# Minibinder replacements against a PemK-like protein

Target, PemK-like protein: MTLSPGQIVLVDWRDALPKEPNRRRPAIVVEDADLFDPAYPNVILVPLTDDPGLAIPDLCVDIQPSAENGCSKPCFALAHHVTTTSKHRITVTGSHVSASQLSQIRHRIALAIGLD

Starting binder: SLEEKFFEAFKEAGVSREEFDEYMEKGKKGDEDAIEYLESVLEENGQKEIAANLVLYLIMAAEDN

Predicted complex (target, then binder):
């Protein structure tokens, strides 16, 4: 599985419980591609949501819908929700955020963890 | 538009405009069975990347519904 920074993926949070609803949620790949072997089993992600109750203005990046990002409406990249998950839980899309948006998201992660 | 590009793929898979419109509306309202149906149609027609893009489009449309 080939992943690139800024790419949007679908994350399947379903565990082995067969009756749980399918709740795939979008996320952005934010790791530095040069630091990770493609065979490494996990990926560093930032969730996308349209829920304004999760947004902290100084820590999120607004994403307007575009042909490149494939979003149907305005949403937020929640940099302070940066996480890791197994590559087995993700489905790759052909969609991505812009290089400028990726840079902004990475900056907001740094702010959230106390870096300049 | 992205929806017209999606319909072009479904047309190649043999889905009528009426069926496409019906299931897209269900998916936009969060009907997960409708989303999975549309996804499977495209995947079975060999269009996995478009299928993933469709799911992204629909789950974002449905998120606050």
């Amino acid at each position: 599985m080939t992943l690139s920074p800024g790419q949007i993926v679908l994350v399947d949070w379903r565990d082995a419980l067969p009756k749980e609803p399918n709740r795939r949620r979008p996320a952005i790949v934010v790791e530095d591609a040069d630091l990770f072997d493609p065979a490494y089993p996990n990926v560093i992600l930032v969730p996308l949501t349209d829920d304004p109750g999760l947004a902290i203005p100084d820590l999120c990046v607004d994403i307007q819908p575009s042909a490149e990002n494939g979003c149907s409406k305005p949403c937020f990249a929640l940099a302070h929700h940066v996480t890791t998950t197994s590559k087995h839980r993700i489905t790759v899309t052909g969609s991505h955020v812009s290089a400028s948006q990726l840079s902004q998201i990475r900056h907001r992660i740094a702010l959230a963890i106390g870096l300049d | 538009s992205l929806e017209e590009k999606f319909f072009e793929a479904f047309k190649e898979a043999g889905v009528s405009r009426e069926e496409f419109d019906e299931y897209m509306e269900k998916g936009k309202k969060g009907d997960e069975d409708a989303i999975e149906y549309l996804e499977s149609v495209l995947e079975e027609n060999g269009q996995k990347e478009i299928a993933a893009n469709l799911v992204l489009y629909l789950i974002m449309a449905a998120e606050d519904n």

All structures and binding outcomes here were predicted by computation, and none was measured.

## Round 1: E32K+E39I

The set E32K+E39I was predicted to underperform the starting binder, which served as the reference until a variant improved on it. In binder helix 3, E32 had formed a salt bridge with target R23 and a hydrogen bond to the backbone of target N22, while E39 had paired with target R24. K32 instead put a positive charge near R23, and I39 made no lasting contact. Lost charge pairing probably explained the decline, though the replacements could not be judged separately.

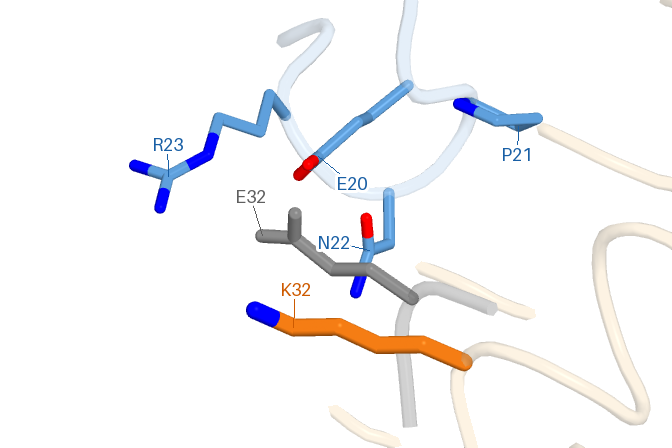
E32K beside target E20, P21, N22 and R23, with the old side chain in gray, the new one in orange and target residues in blue. Only one of the repeated predictions is pictured each time, with dashes for its possible hydrogen bonds; a bond that most other predictions lack is treated as absent in the text.

## Round 2: E39G

Adding E39G to the binder was predicted to make binding far weaker. The salt bridge to target R24 disappeared, and glycine offered no contact in its place. Glycine's flexibility may also have destabilized helix 3.

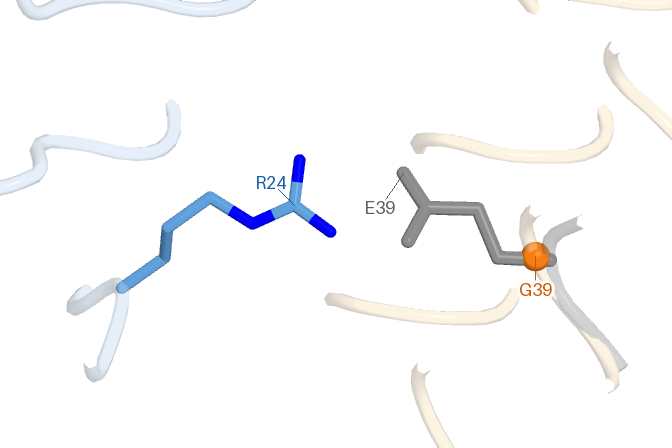
E39G with target R24.

## Round 3: E36A

In the presence of E36A, modelled binding appeared essentially unaffected. Neither glutamate nor alanine at this helix 3 position held a persistent target contact, which suggested that this charge, unlike that of E39, was dispensable. The starting binder remained the reference.

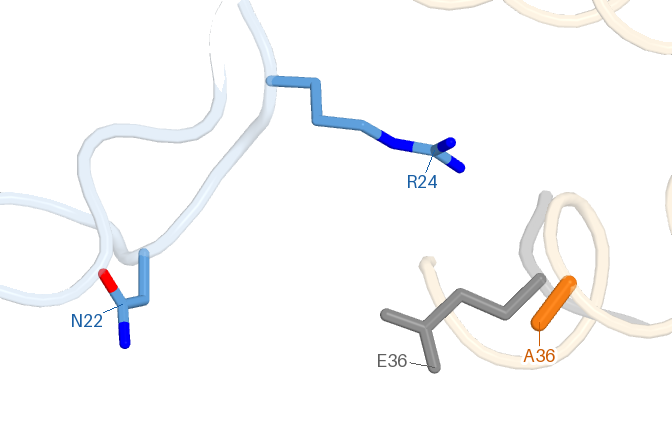
E36A with target N22 and R24.

## Round 4: I59T+E63Q

The pair I59T+E63Q underperformed the reference in the prediction. In binder helix 4, I59 had rested against target R25 and P26, whereas the smaller, polar threonine only grazed R24 and P26. In the following loop, Q63 removed a negative charge near target D50 and hydrogen-bonded to that residue's backbone. The packing lost at position 59 may have outweighed this relief.

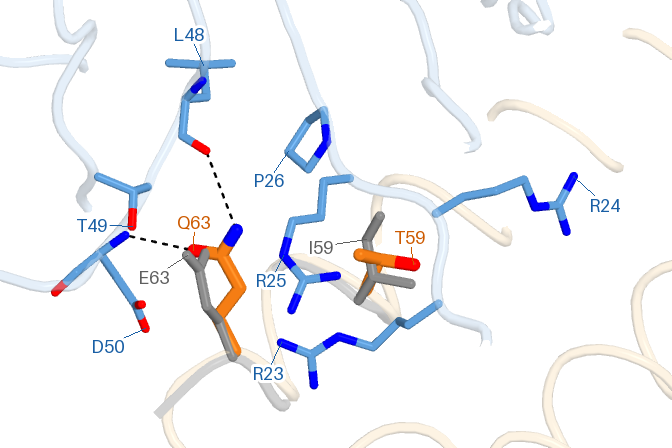
I59T+E63Q with target R24, R25, P26 and D50 and their neighbours.

## Round 5: E63M

Adding E63M was predicted to tighten binding. Binder E63 had sat close to the like-charged target D50. Methionine instead packed against target P26 and D50, and its backbone hydrogen-bonded to target K73, while binder M60 gained contact with target C71. Exchanging repulsion for packing was the likely benefit, and this variant became the reference.

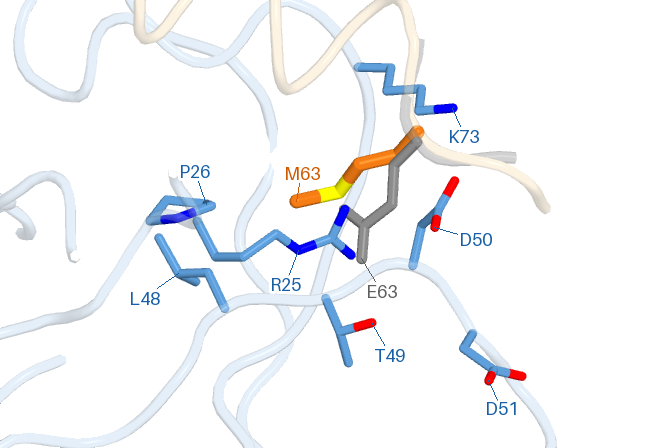
E63M among target residues including P26, T49, D50 and K73.

## Round 6: E39Y

With E39Y present, computed binding appeared greatly diminished. Tyrosine removed the charge that had paired with target R24. The variant could not be placed reliably on the target, so its new contacts were unknown, but the result agreed with a need for that salt bridge.

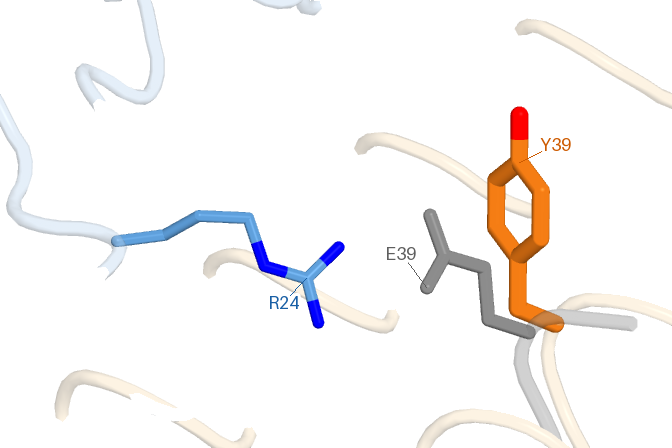
E39Y with target R24.

## Round 7: E39Y+N65K

The set E39Y+N65K fell far below the reference in predicted binding. The binder's terminal N65 had only brushed target D50 and P52. A lysine there could in principle attract D50, but it did not rescue a binder lacking E39, and again no dependable binding geometry emerged.

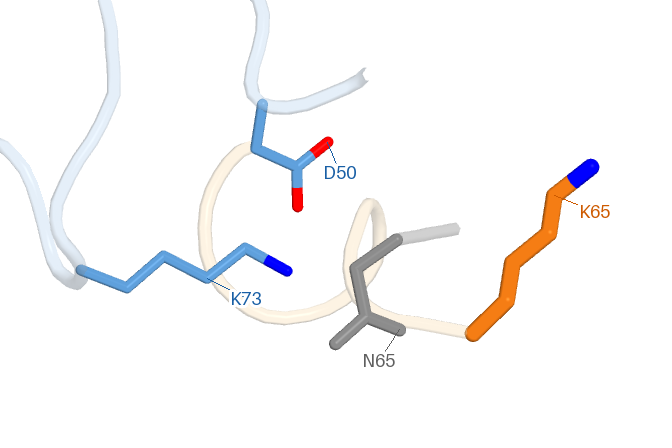
N65K with target D50 and K73, the variant overlaid on the earlier design's pose.

## Round 8: V55W

Adding V55W to the binder was predicted to weaken binding sharply. V55, in helix 4, had nestled against target L10 and R24. The much larger tryptophan may not have fitted there, although the modelled complex was too uncertain to show a clash.

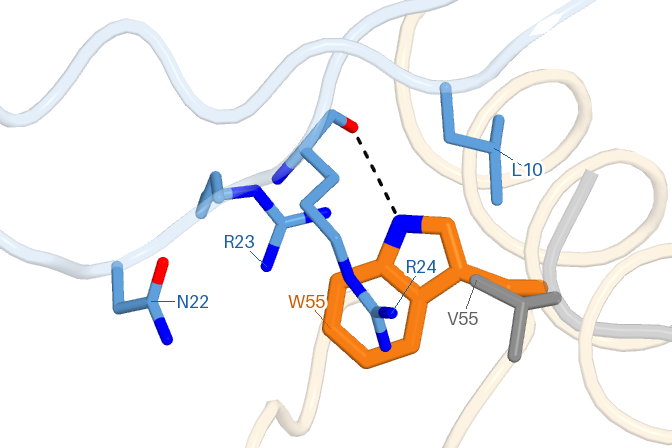
V55W with target L10, N22, R23 and R24.

## Round 9: E39M+Y57A

In the presence of E39M+Y57A, predicted binding appeared much reduced. Methionine could not supply the salt bridge to target R24, and alanine removed a helix 4 ring that had lain against target S72. No reliable arrangement was found. Because every other loss of E39 had also fared poorly, the cost of Y57A itself stayed unknown.

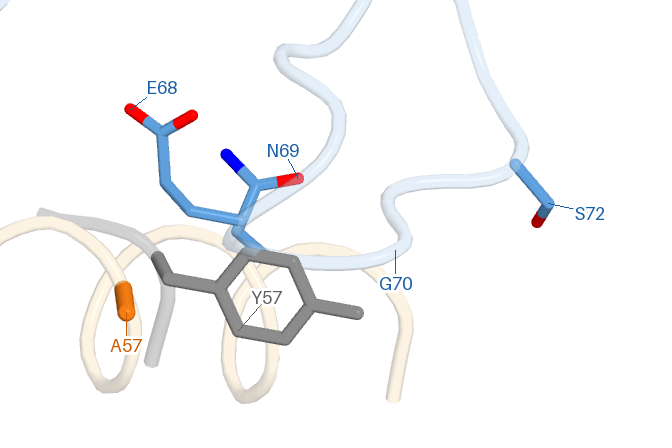
Y57A with target E68, N69, G70 and S72.

## Round 10: N53D+D64S

The pair N53D+D64S was predicted to outperform the reference. In helix 4, D53 kept the asparagine's hydrogen bonds to target S95 and the backbone of G94, and added packing against G94. In the binder's terminal loop, D64 had only skimmed target D50, whereas S64 hydrogen-bonded to it. A closer fit at 53, a hydroxyl replacing an acid at 64, or both could have helped. Both replacements joined E63M in the reference.

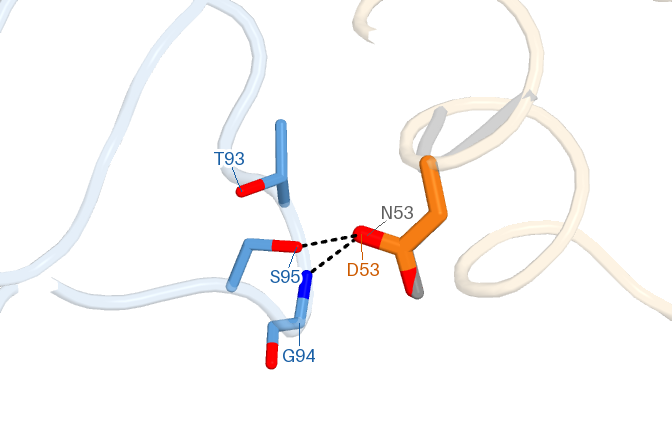
N53D with target T93, G94 and S95.

## Round 11: V55F+I59K

Adding V55F+I59K made computed binding far weaker. Binder F55 kept contact with target L10 and reached N22 and R24, but K59 gave up the isoleucine's packing along target R24, R25 and P26. Binder M63 also lost P26. A positive charge beside an arginine-rich stretch was plausibly unfavorable, and the larger ring may have displaced the helix.

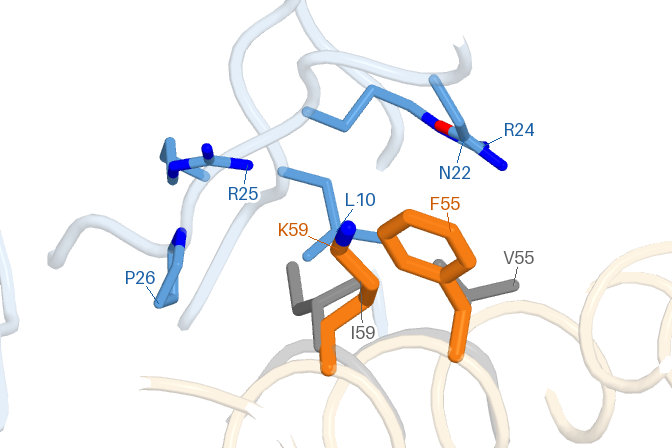
V55F+I59K with target L10, N22, R24, R25 and P26.

## Round 12: V55A+I59W

With V55A+I59W in place, modelled binding appeared diminished. A55 scarcely reached target L10, and W59 lay against target N22 and R24, away from R25 and P26. Binder L56 lost P26 too, and M63 lost its backbone hydrogen bond to target K73. Shifting bulk from position 55 to 59 seemed to spoil the fit of the neighbouring residues.

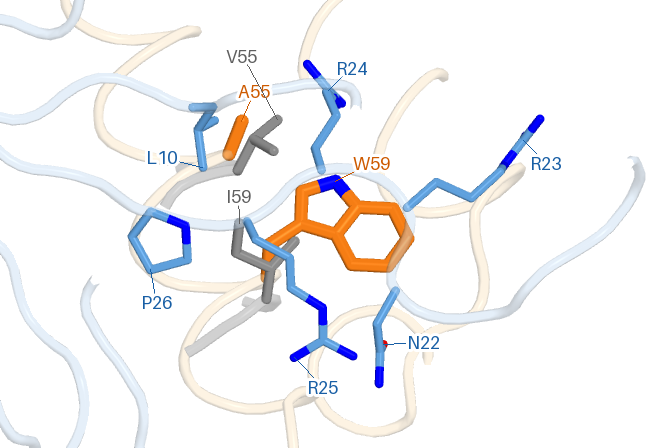
V55A+I59W with target L10 and N22 through P26.

## Round 13: L56M+S64Y

The set L56M+S64Y stood below the reference in the prediction. In helix 4, M56 retained the leucine's contacts with target I8, L10, P26 and G70, but Y64 lost the hydrogen bond to target D50. Binder I59 also came away from target R25 and P26, and binder M63 from P26. Either the missing bond or the looser packing could have been responsible.

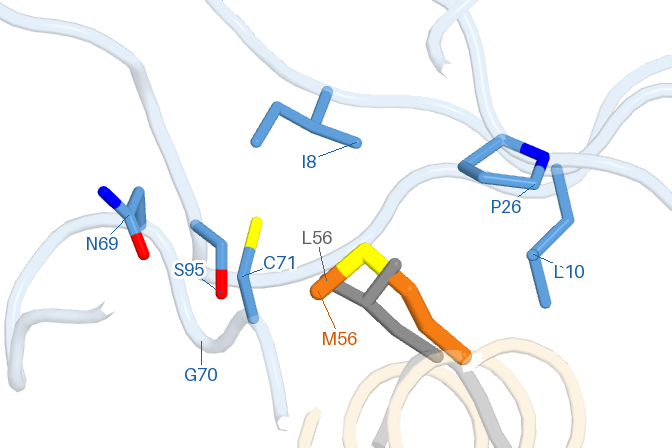
L56M among target residues including I8, L10, P26 and G70.

## Round 14: M63E+S64N

Adding M63E+S64N was predicted to loosen binding. Binder E63 hydrogen-bonded to target T49, but it restored the negative charge beside D50 and gave up the methionine's contacts with target P26 and K73. N64 did not keep the serine's hydrogen bond to D50. The result fitted the preference for methionine in round 5, though N64 may have shared the cost.

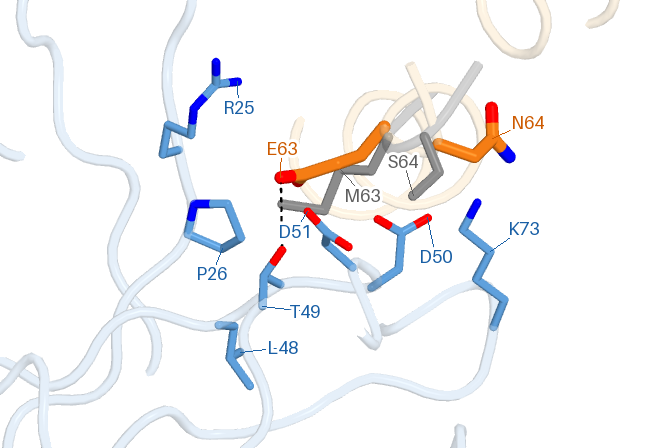
M63E+S64N among target residues including P26, T49, D50 and K73.

## Round 15: E36Y+D53L

In the presence of E36Y+D53L, computed binding appeared severely diminished. Binder position 36 was in only marginal contact with target R24 before and after. L53 leaned on target G70 and lost the hydrogen bonds to G94 and S95, while binder E49 and I59 also lost packing. The contacts pointed to D53L as the likelier cause, since a leucine side chain cannot form hydrogen bonds, but it was not tested alone.

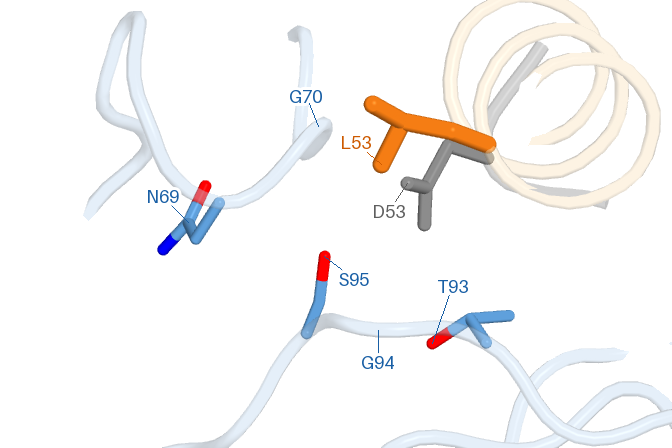
D53L with target N69, G70, T93, G94 and S95.

## Round 16: L54V+M60I

The pair L54V+M60I outperformed the reference in predicted binding. In helix 4, position 54 had no sustained target contact with either side chain. I60 kept the methionine's packing against target P26, C71 and C75, and added packing and a backbone hydrogen bond to K73. Binder D53 gained a hydrogen bond to the backbone of target S95 and binder L56 reached target T93, although I59 lost target R25 and P26. The branched isoleucine may have seated the helix better, but an indirect effect of V54 could not be excluded. Both replacements were kept.

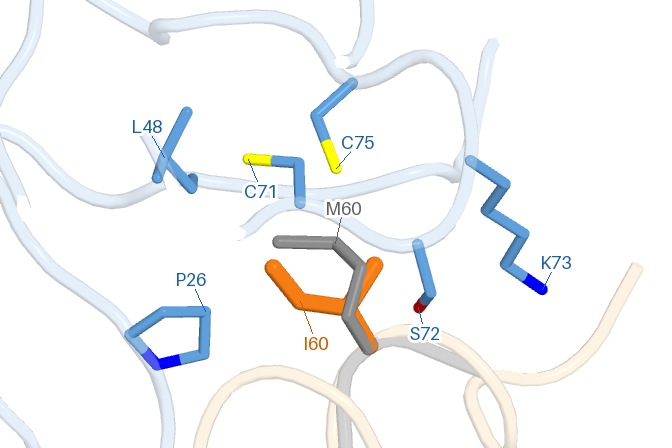
M60I with target P26, L48, C71, S72, K73 and C75.

## The final design and what the target favored

The best design carried N53D+L54V+M60I+E63M+D64S. It was predicted to bind far better than the starting binder, with a confidently modelled interface.

Final binder: SLEEKFFEAFKEAGVSREEFDEYMEKGKKGDEDAIEYLESVLEENGQKEIAADVVLYLIIAAMSN

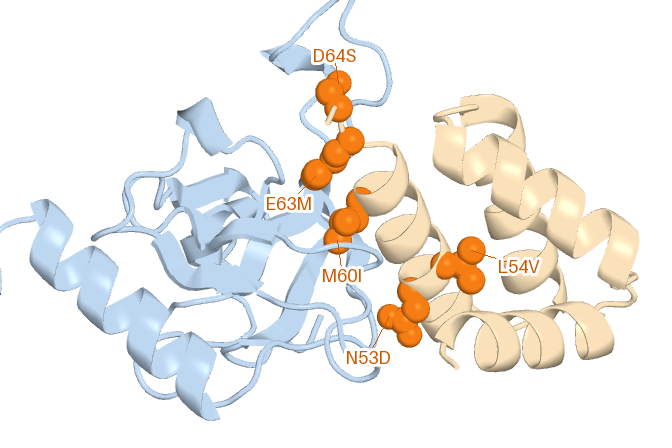
The final complex, with the target in pale blue, the binder in pale orange and side chains that differ from the start as orange spheres.

The predictions favored a nonpolar face of moderately sized side chains on binder helix 4: V55 against target L10, L56 across I8, L10 and P26, I59 against R24, and I60 among P26, C71, K73 and C75. On the same helix, they favored a short hydrogen-bonding residue such as D53 facing target G94 and S95.

Around this core, the predictions favored glutamate at binder position 39, paired with target R24, and every variant without it fared worse. Binder E32 stayed against target N22 and binder Y57 against target S72, but neither was varied alone. Near target D50, neutral residues were preferred, with methionine for packing at 63 and a small hydrogen-bonding serine at 64.

The predictions argued most directly against losing E39, placing tryptophan at 55 or keeping glutamate at 63. On the less certain evidence of paired replacements, they also disfavored a nonpolar residue at 53, polar or very bulky residues at 59, larger residues at 64, and positive charges facing target R23 and R24.